Engineer: The target is a type II toxin-antitoxin system RelE/ParE family toxin from Bacteroidota: MALTVEWSEDANESFERILDYLQSQWGLKVVRAFVRKTYEFLDLLVAFPEIGSVENSERQIRGFVLVKQITVFYIRKNDSIVLLNFYDNRQKPTSKRR

The starting nanobody, numbered sequentially, is: QVQLQESGGGLVQAGGSLRLSCAAAGRTFSITYMGWFRQAPGKEREFVGTMRLSDGNTYYADSVKGRFIISRDNAKNTVYLQMNSLKPEDTAVYYCAATTRDKRTGKVTRYWGQGTQVTVSS

This is the structural model for those sequences.
């Protein structure tokens, strides 16, 4: 069974916000590197959906530290992996993500 | 299409070391990742670590980081799991896993070994 990666609205918005920040602070070269690293991670994720640490066992939410500053949260569904958001590790976590 | 054979399991005292091997046969050129899972009695199978074969990058579960090391022998299509500083909670059946990706369809297929028992006594 082939797994697909689906992006939630929150994942798209948070990813875009991170890209905007990186471009404003560091320029397009850093943005391209981050996008490349993200898609390399998605390849790993499809191959090993269990790679992320379980962050919420009731909802089976997993997190993976993509770069030091950014954690990506996701869930596994039957034939897809749904990205939930890209979280900036330096900001205060929401109560539901602890 | 891919066959995996583990070896190296056994009984070891806490604090000791053990090295597992997994040899791949068959259509090995299509393998993109090789790695390890484990299953303790009454628990679900859990991820231990994996290596991306294209570049050798390794990824580990938090519970084994710094203690377990995945390496490979390119000439023999073999990956190893060096387990150091073993704890009783590492006791489990360890399974080798290989992942292939069909370039035409993108289908990801996972192959499993038979498993090898690792028992860590206190």
């Amino acid at each position: 069974m082939a797994l697909t990666v689906e992006w939630s609205e929150d994942a798209n918005e948070s990813f875009e916000r991170i890209l905007d920040y990186l471009q404003s602070q560091w320029g397009l070269k850093v943005v391209r590197a981050f996008v490349r690293k993200t898609y390399e991670f998605l390849d790993l994720l499809v191959a090993f959906p269990e790679i992320g640490s379980v962050e919420n066992s009731e909802r089976q939410i997993r997190g993976f530290v993509l770069v030091k500053q950014i954690t990506v949260f996701y869930i596994r569904k039957n034939d897809s992996i749904v990205l939930l958001n890209f979280y900036d590790n330096r900001q205060k976590p929401t109560s539901k993500r602890r | 299409q891919v066959q995996l054979q583990e070896s190296g399991g056994g009984l070891v005292q806490a604090g000791g070391s053990l090295r597992l091997s997994c040899a791949a046969a068959g259509r090995t050129f299509s393998i993109t990742y090789m790695g390890w899972f484990r299953q303790a009695p009454g628990k679900e199978r859990e991820f231990v670590g994996t290596m991306r074969l294209s570049d050798g990058n390794t990824y580990y579960a938090d519970s084994v980081k710094g203690r377990f090391i995945i390496s490979r022998d390119n000439a023999k299509n073999t990956v190893y799991l060096q387990m150091n500083s073993l704890k009783p909670e590492d006791t489990a059946v360890y399974y080798c896993a290989a992942t292939t990706r069909d370039k035409r369809t993108g289908k990801v297929t996972r192959y499993w070994g038979q498993g090898t028992q690792v028992t860590v006594s206190s």

Analyst: All structures and binding effects here are computed, not measured.

Engineer: Does Y33F+M34T enhance the nanobody's binding to the target?

Analyst: Yes, it is predicted to, and it becomes the baseline. In CDR1, Y33 hydrogen-bonds to target D43 and rests against target L44, A47 and F48. F33 gives up the bond but touches all these residues, and a plain aromatic ring may suit this largely nonpolar patch. Binder R52 also gains a hydrogen bond to the target's E40 backbone. Position 34 makes no lasting contact, but neither mutation can be credited alone.

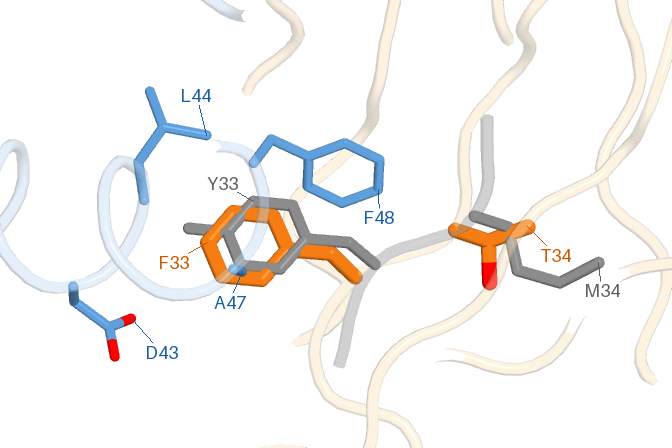
Y33F+M34T near target D43, L44, A47 and F48, with old side chains gray, new ones orange and target residues blue. These views use one predicted model apiece and draw its polar contacts as dashes; the text goes by what most predictions agree on, which may be fewer bonds.

Engineer: Describe how K107A binds compared with the baseline.

Analyst: It is predicted to bind about as the baseline does, so it is not kept. K107 in CDR3 lies against target M1 and A2, while alanine only grazes A2. Contact with the target's N-terminus seems to be worth little.

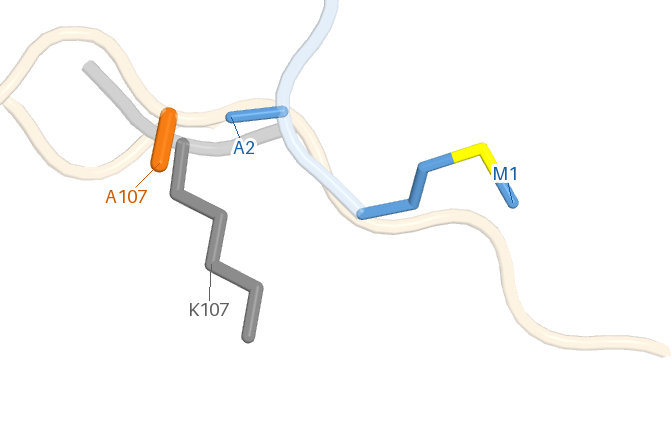
K107A beside target M1 and A2.

Engineer: How would binding shift with A97P+V108I?

Analyst: It would likely weaken sharply. In CDR3, A97 brushes target F48 and V108 sits against target V46. The variant has no reliable pose, so contacts cannot explain the loss. Proline might distort the base of the loop, or isoleucine might crowd the target.

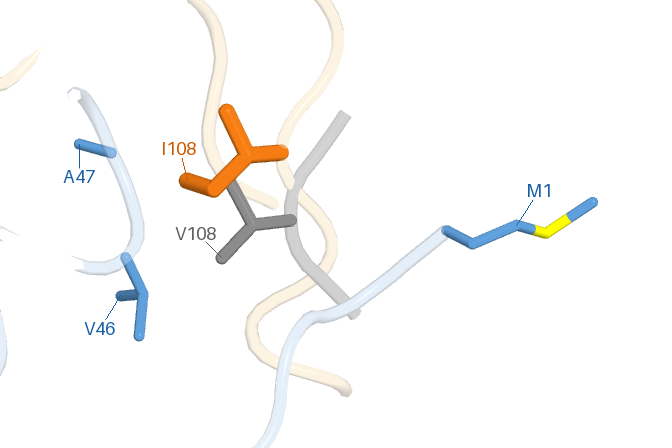
V108I with target M1, V46 and A47.

Engineer: Is T99H+R110T predicted to strengthen or weaken binding?

Analyst: To weaken it greatly, leaving no trustworthy pose. Both CDR3 residues grip the end of a target helix. T99 touches target A47 and F48, while R110 hydrogen-bonds to the A47 backbone, leans on F48 and forms a salt bridge with target E50. Histidine may be too large and threonine too short for these jobs.

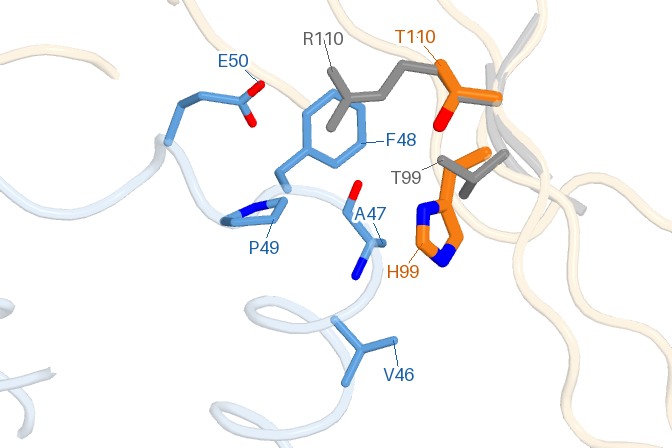
T99H+R110T laid onto the earlier pose, with target V46, A47, F48, P49 and E50.

Engineer: Does R110P enhance binding?

Analyst: No, it reduces predicted binding. Proline touches target A47 and F48 but can supply neither arginine's hydrogen bond nor its salt bridge. The nanobody shifts, and its F33 loses target D43, A47 and F48. New salt bridges, from binder E44 to target R62 and binder R52 to target E40, apparently fail to compensate.

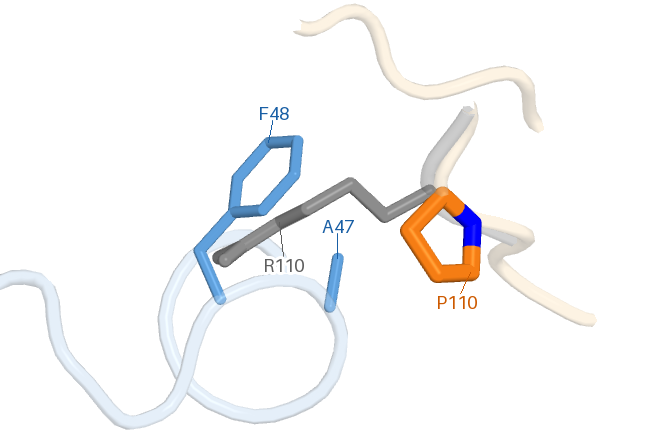
R110P near target A47 and F48, with the old binder laid onto the new pose.

Engineer: How does V108G compare with the baseline?

Analyst: It binds more weakly in the prediction. Glycine abandons valine's contact with target V46 and only skims target M1 and A2. Binder T99 gains a hydrogen bond to the target's A47 backbone but loses F48. Valine probably provides useful nonpolar contact and may also steady the loop.

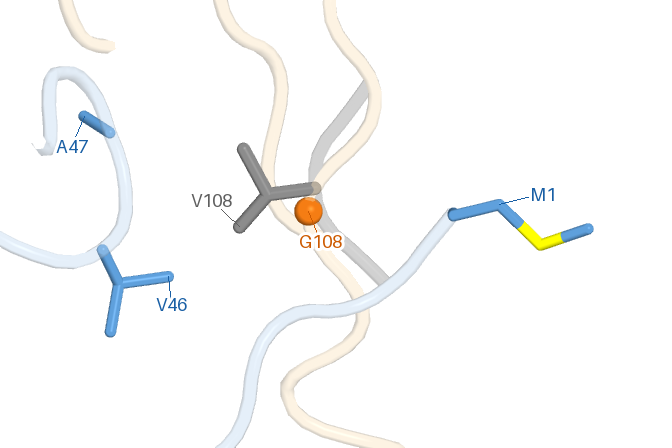
V108G with target M1, V46 and A47.

Engineer: What would Y59M do to binding?

Analyst: It would probably strengthen it, and this design becomes the baseline. Y59 in CDR2 touches only target L44. Methionine reaches K37, E40, F41 and L44 on the target helix, plus F64 on a strand, suggesting that a flexible nonpolar chain fits here better than a rigid ring. The pose shifts: binder F47 gains target F64, and binder N57 gains target E40, while binder F33 and F47 leave target F48.

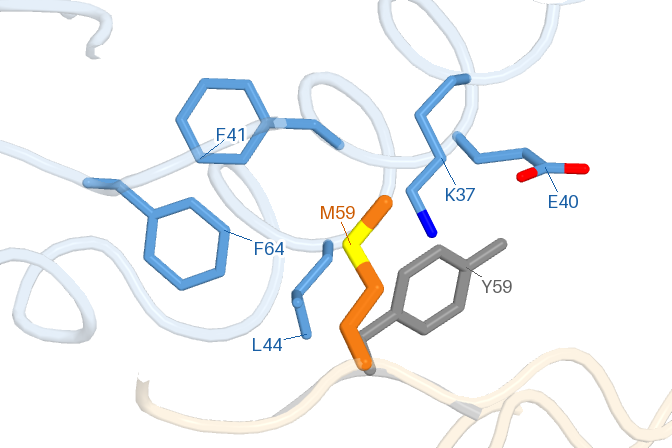
Y59M among target K37, E40, F41, L44 and F64, with the old binder laid onto the new pose.

Engineer: Should R52H+R110Y strengthen or weaken binding?

Analyst: It is predicted to weaken it severely. R52 in CDR2 now forms salt bridges with target E40 and D43, which the shorter, mostly neutral histidine is unlikely to keep. R110 hydrogen-bonds to the backbone of target V46 and A47. No dependable pose emerges, and either replacement could be responsible.

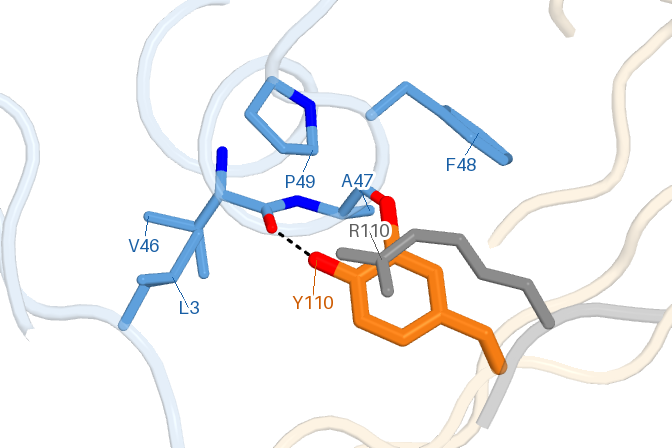
R110Y with target L3, V46, A47, F48 and P49.

Engineer: Does R52S+K107T improve binding?

Analyst: No, predicted binding falls steeply, again without a credible pose. Serine has neither the charge nor the reach to pair with target E40 and D43. Binder K107 only grazes target A2, so losing R52 is the likelier cause, though it is not tested alone.

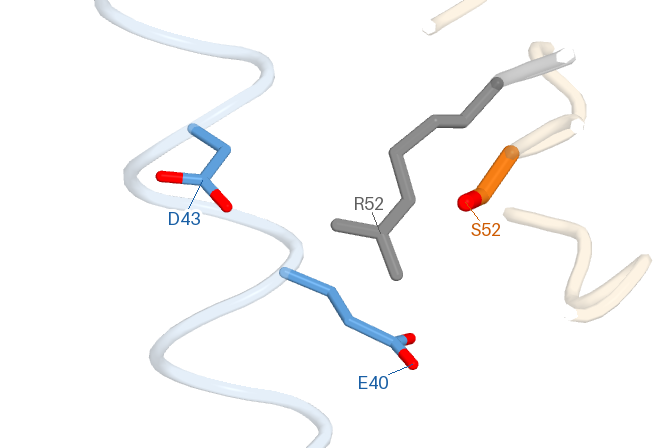
R52S facing target E40 and D43.

Engineer: Describe how F33H+M59K binds relative to the baseline.

Analyst: More weakly, by prediction. H33 gains a hydrogen bond to target D43 but leaves target L44. K59 keeps target L44 and F64, loses E40 and F41, and brings a positive charge close to target K37. Repulsion and poorer nonpolar packing could both contribute.

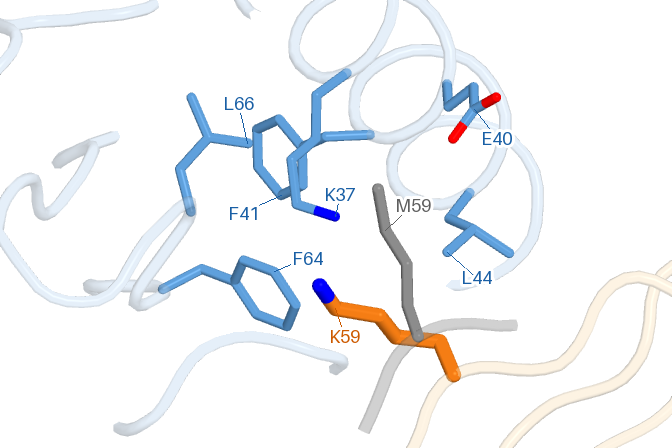
M59K among target K37, E40, F41, L44, F64 and L66.

Engineer: How would binding shift with F29S+K107A?

Analyst: It would probably strengthen, and both mutations join the baseline. The contacts do not explain why. Position 29 in CDR1 has no stable target contact before or after, and A107, like the lysine, only skims the target's N-terminus. K107A alone was neutral on an earlier baseline, which hints at an indirect role for F29S without establishing one.

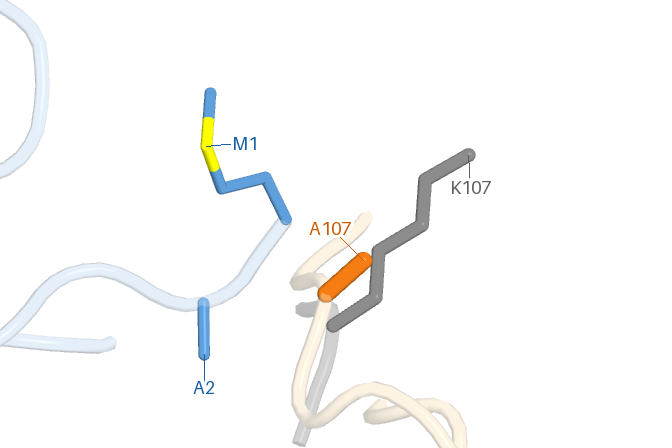
K107A next to target M1 and A2.

Engineer: Is L53M+N57T predicted to strengthen or weaken binding?

Analyst: Neither; predicted binding stays about the same, and the baseline stands. In CDR2, neither residue at 53 engages the target. T57 still touches target E40 but loses asparagine's hydrogen bond to it. Binder D55 is no longer close to that same E40, so reduced repulsion may offset the loss.

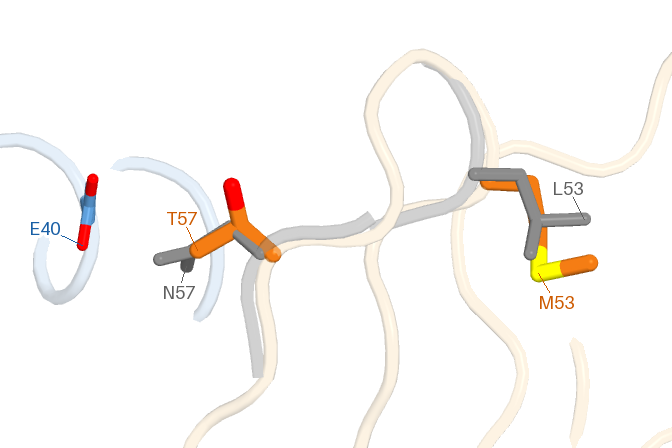
L53M+N57T with target E40.

Engineer: Does R52K+N57T enhance binding?

Analyst: No, it is predicted to reduce it. K52 keeps the salt bridge that arginine makes with target D43 in this baseline, and T57 again loses the hydrogen bond to target E40. Since N57T was tolerated alongside L53M, arginine's broad guanidinium group may offer something beyond charge, though that is uncertain.

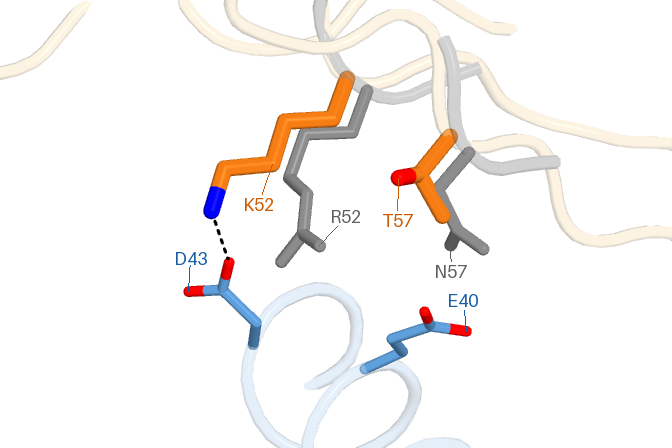
R52K+N57T opposite target E40 and D43.

Engineer: How does D55N+D102S bind compared with the baseline?

Analyst: Its predicted binding is weaker. N55 in CDR2 removes a negative charge near target E40 but makes no lasting contact, and position 102 in CDR3 makes none either way. Binder T50 loses target F48, and binder N57 stops packing against E40. The aspartates may help shape their loops.

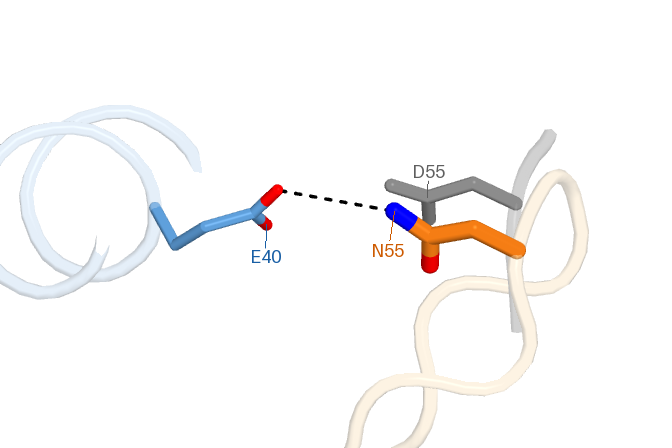
D55N near target E40.

Engineer: What would happen to binding with N57T+D102S?

Analyst: It would likely weaken. T57 touches target E40 without the hydrogen bond, and S102 stays clear of the target. Both designs containing D102S fare worse, suggesting an indirect role for binder D102, but neither isolates it.

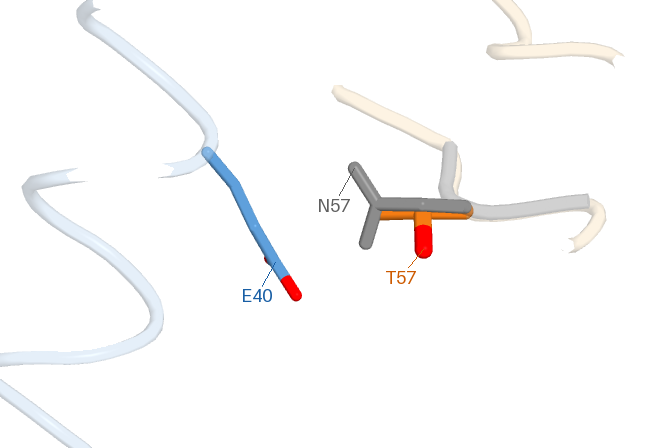
N57T beside target E40.

Engineer: Is V108A expected to strengthen or weaken binding?

Analyst: To weaken it. Valine rests on target A47 in this baseline, whereas alanine only brushes target V46. Binder R110 loses its hydrogen bond to the A47 backbone and pairs with target E50, close to the like-charged target R76. As with glycine, a smaller residue seems to leave this spot underfilled.

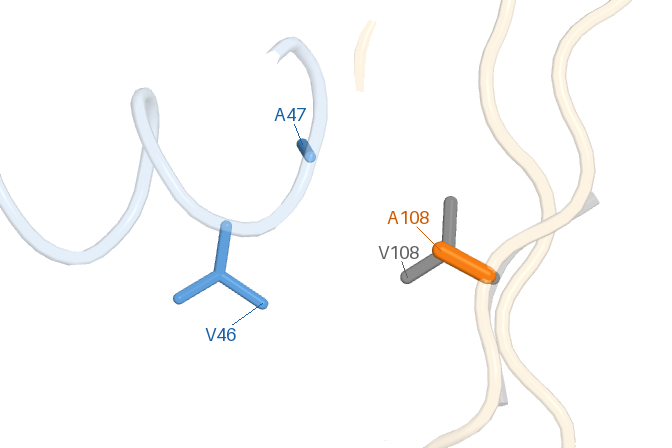
V108A with target V46 and A47.

Engineer: Does G106Y+A107Y enhance binding?

Analyst: No, predicted binding drops. In CDR3, Y106 only grazes target A2, as glycine does, while Y107 settles against target M1. The rings gain little contact, and replacing glycine may strain the loop, though the contacts give no clear cause.

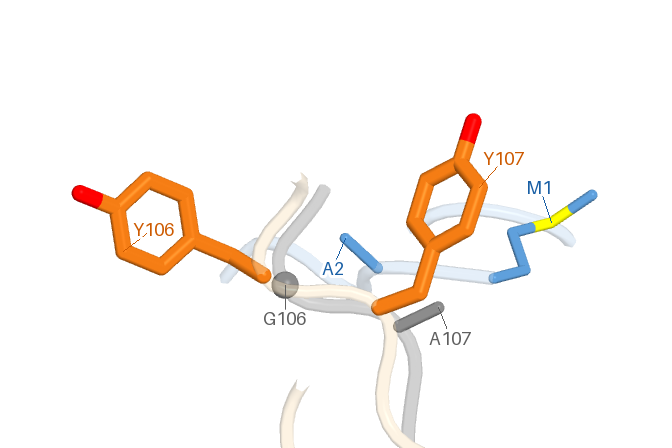
G106Y+A107Y by target M1 and A2.

Engineer: Describe how F33Y+G106W compares with the baseline.

Analyst: It is predicted to bind far more weakly. Y33 recovers its hydrogen bond to target D43 and its contact with target F48, while W106 only skims target A2. Binder N57 loses packing against target E40, binder W112 loses F48, and binder R110 nears target R76. Both designs that replace G106 suffer, but the restored tyrosine may share the blame.

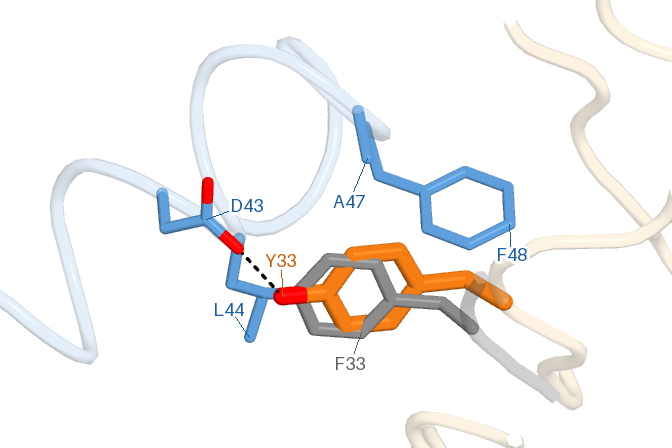
F33Y with target D43, L44, A47 and F48.

Engineer: How would binding shift with T105G+R110Y?

Analyst: It would likely weaken a great deal. G105 in CDR3 loses threonine's faint contact with target M1 and A2. Y110 keeps the hydrogen bond to the target's A47 backbone and lies against A47, F48 and P49, though binder W112 loses F48. These contacts hardly explain so large a drop; the lost charge or a looser loop may matter.

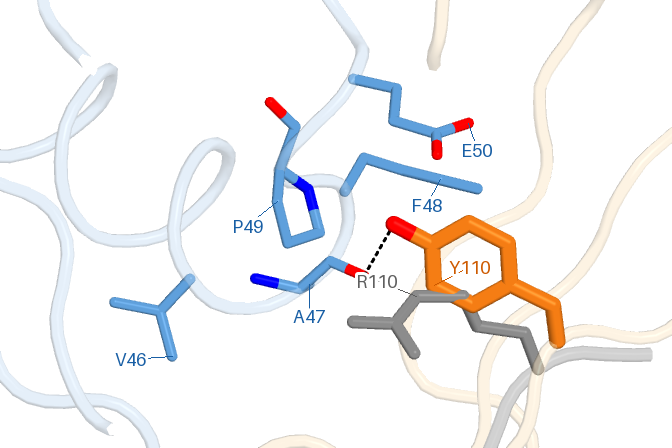
R110Y with target V46, A47, F48, P49 and E50.

Engineer: Which design comes out best overall?

Analyst: The one carrying F29S+Y33F+M34T+Y59M+K107A. It is predicted to bind far better than the start, with moderate confidence in its interface. Its sequence is: QVQLQESGGGLVQAGGSLRLSCAAAGRTSSITFTGWFRQAPGKEREFVGTMRLSDGNTMYADSVKGRFIISRDNAKNTVYLQMNSLKPEDTAVYYCAATTRDKRTGAVTRYWGQGTQVTVSS

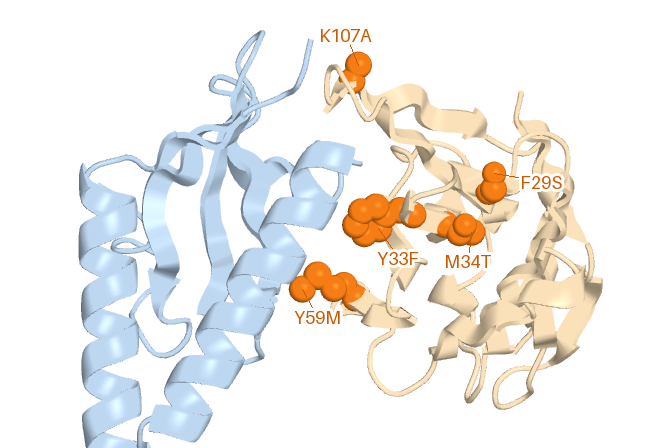
The final complex, with the target pale blue, the binder pale orange and side chains that differ from the start as orange spheres.

Engineer: What does this target want from a binder?

Analyst: The predictions favor nonpolar cover for target F41, L44, A47 and F48, with polar partners for target E40 and D43. On the binder, that means flexible methionine at 59, valine at 108 and probably phenylalanine at 33. Binder F37, T50, A97, T99 and W112 surround target F48, while binder F47 covers target I51 and F64.

They also favor binder R52 and R101 paired with target D43, and R110 at the target's A47 backbone. Every design replacing R52 or R110 does worse, although only R110P is tested alone. Binder N57's hydrogen bond to target E40 looks more negotiable.

The predictions argue against shrinking binder residue 108 and, less firmly because those mutations come in pairs, against a positive charge at 59, bulky rings at 106 and removing D102. Reaching for the target's N-terminus brings no predicted benefit, and an added hydrogen bond or a removed repulsion does not guarantee one.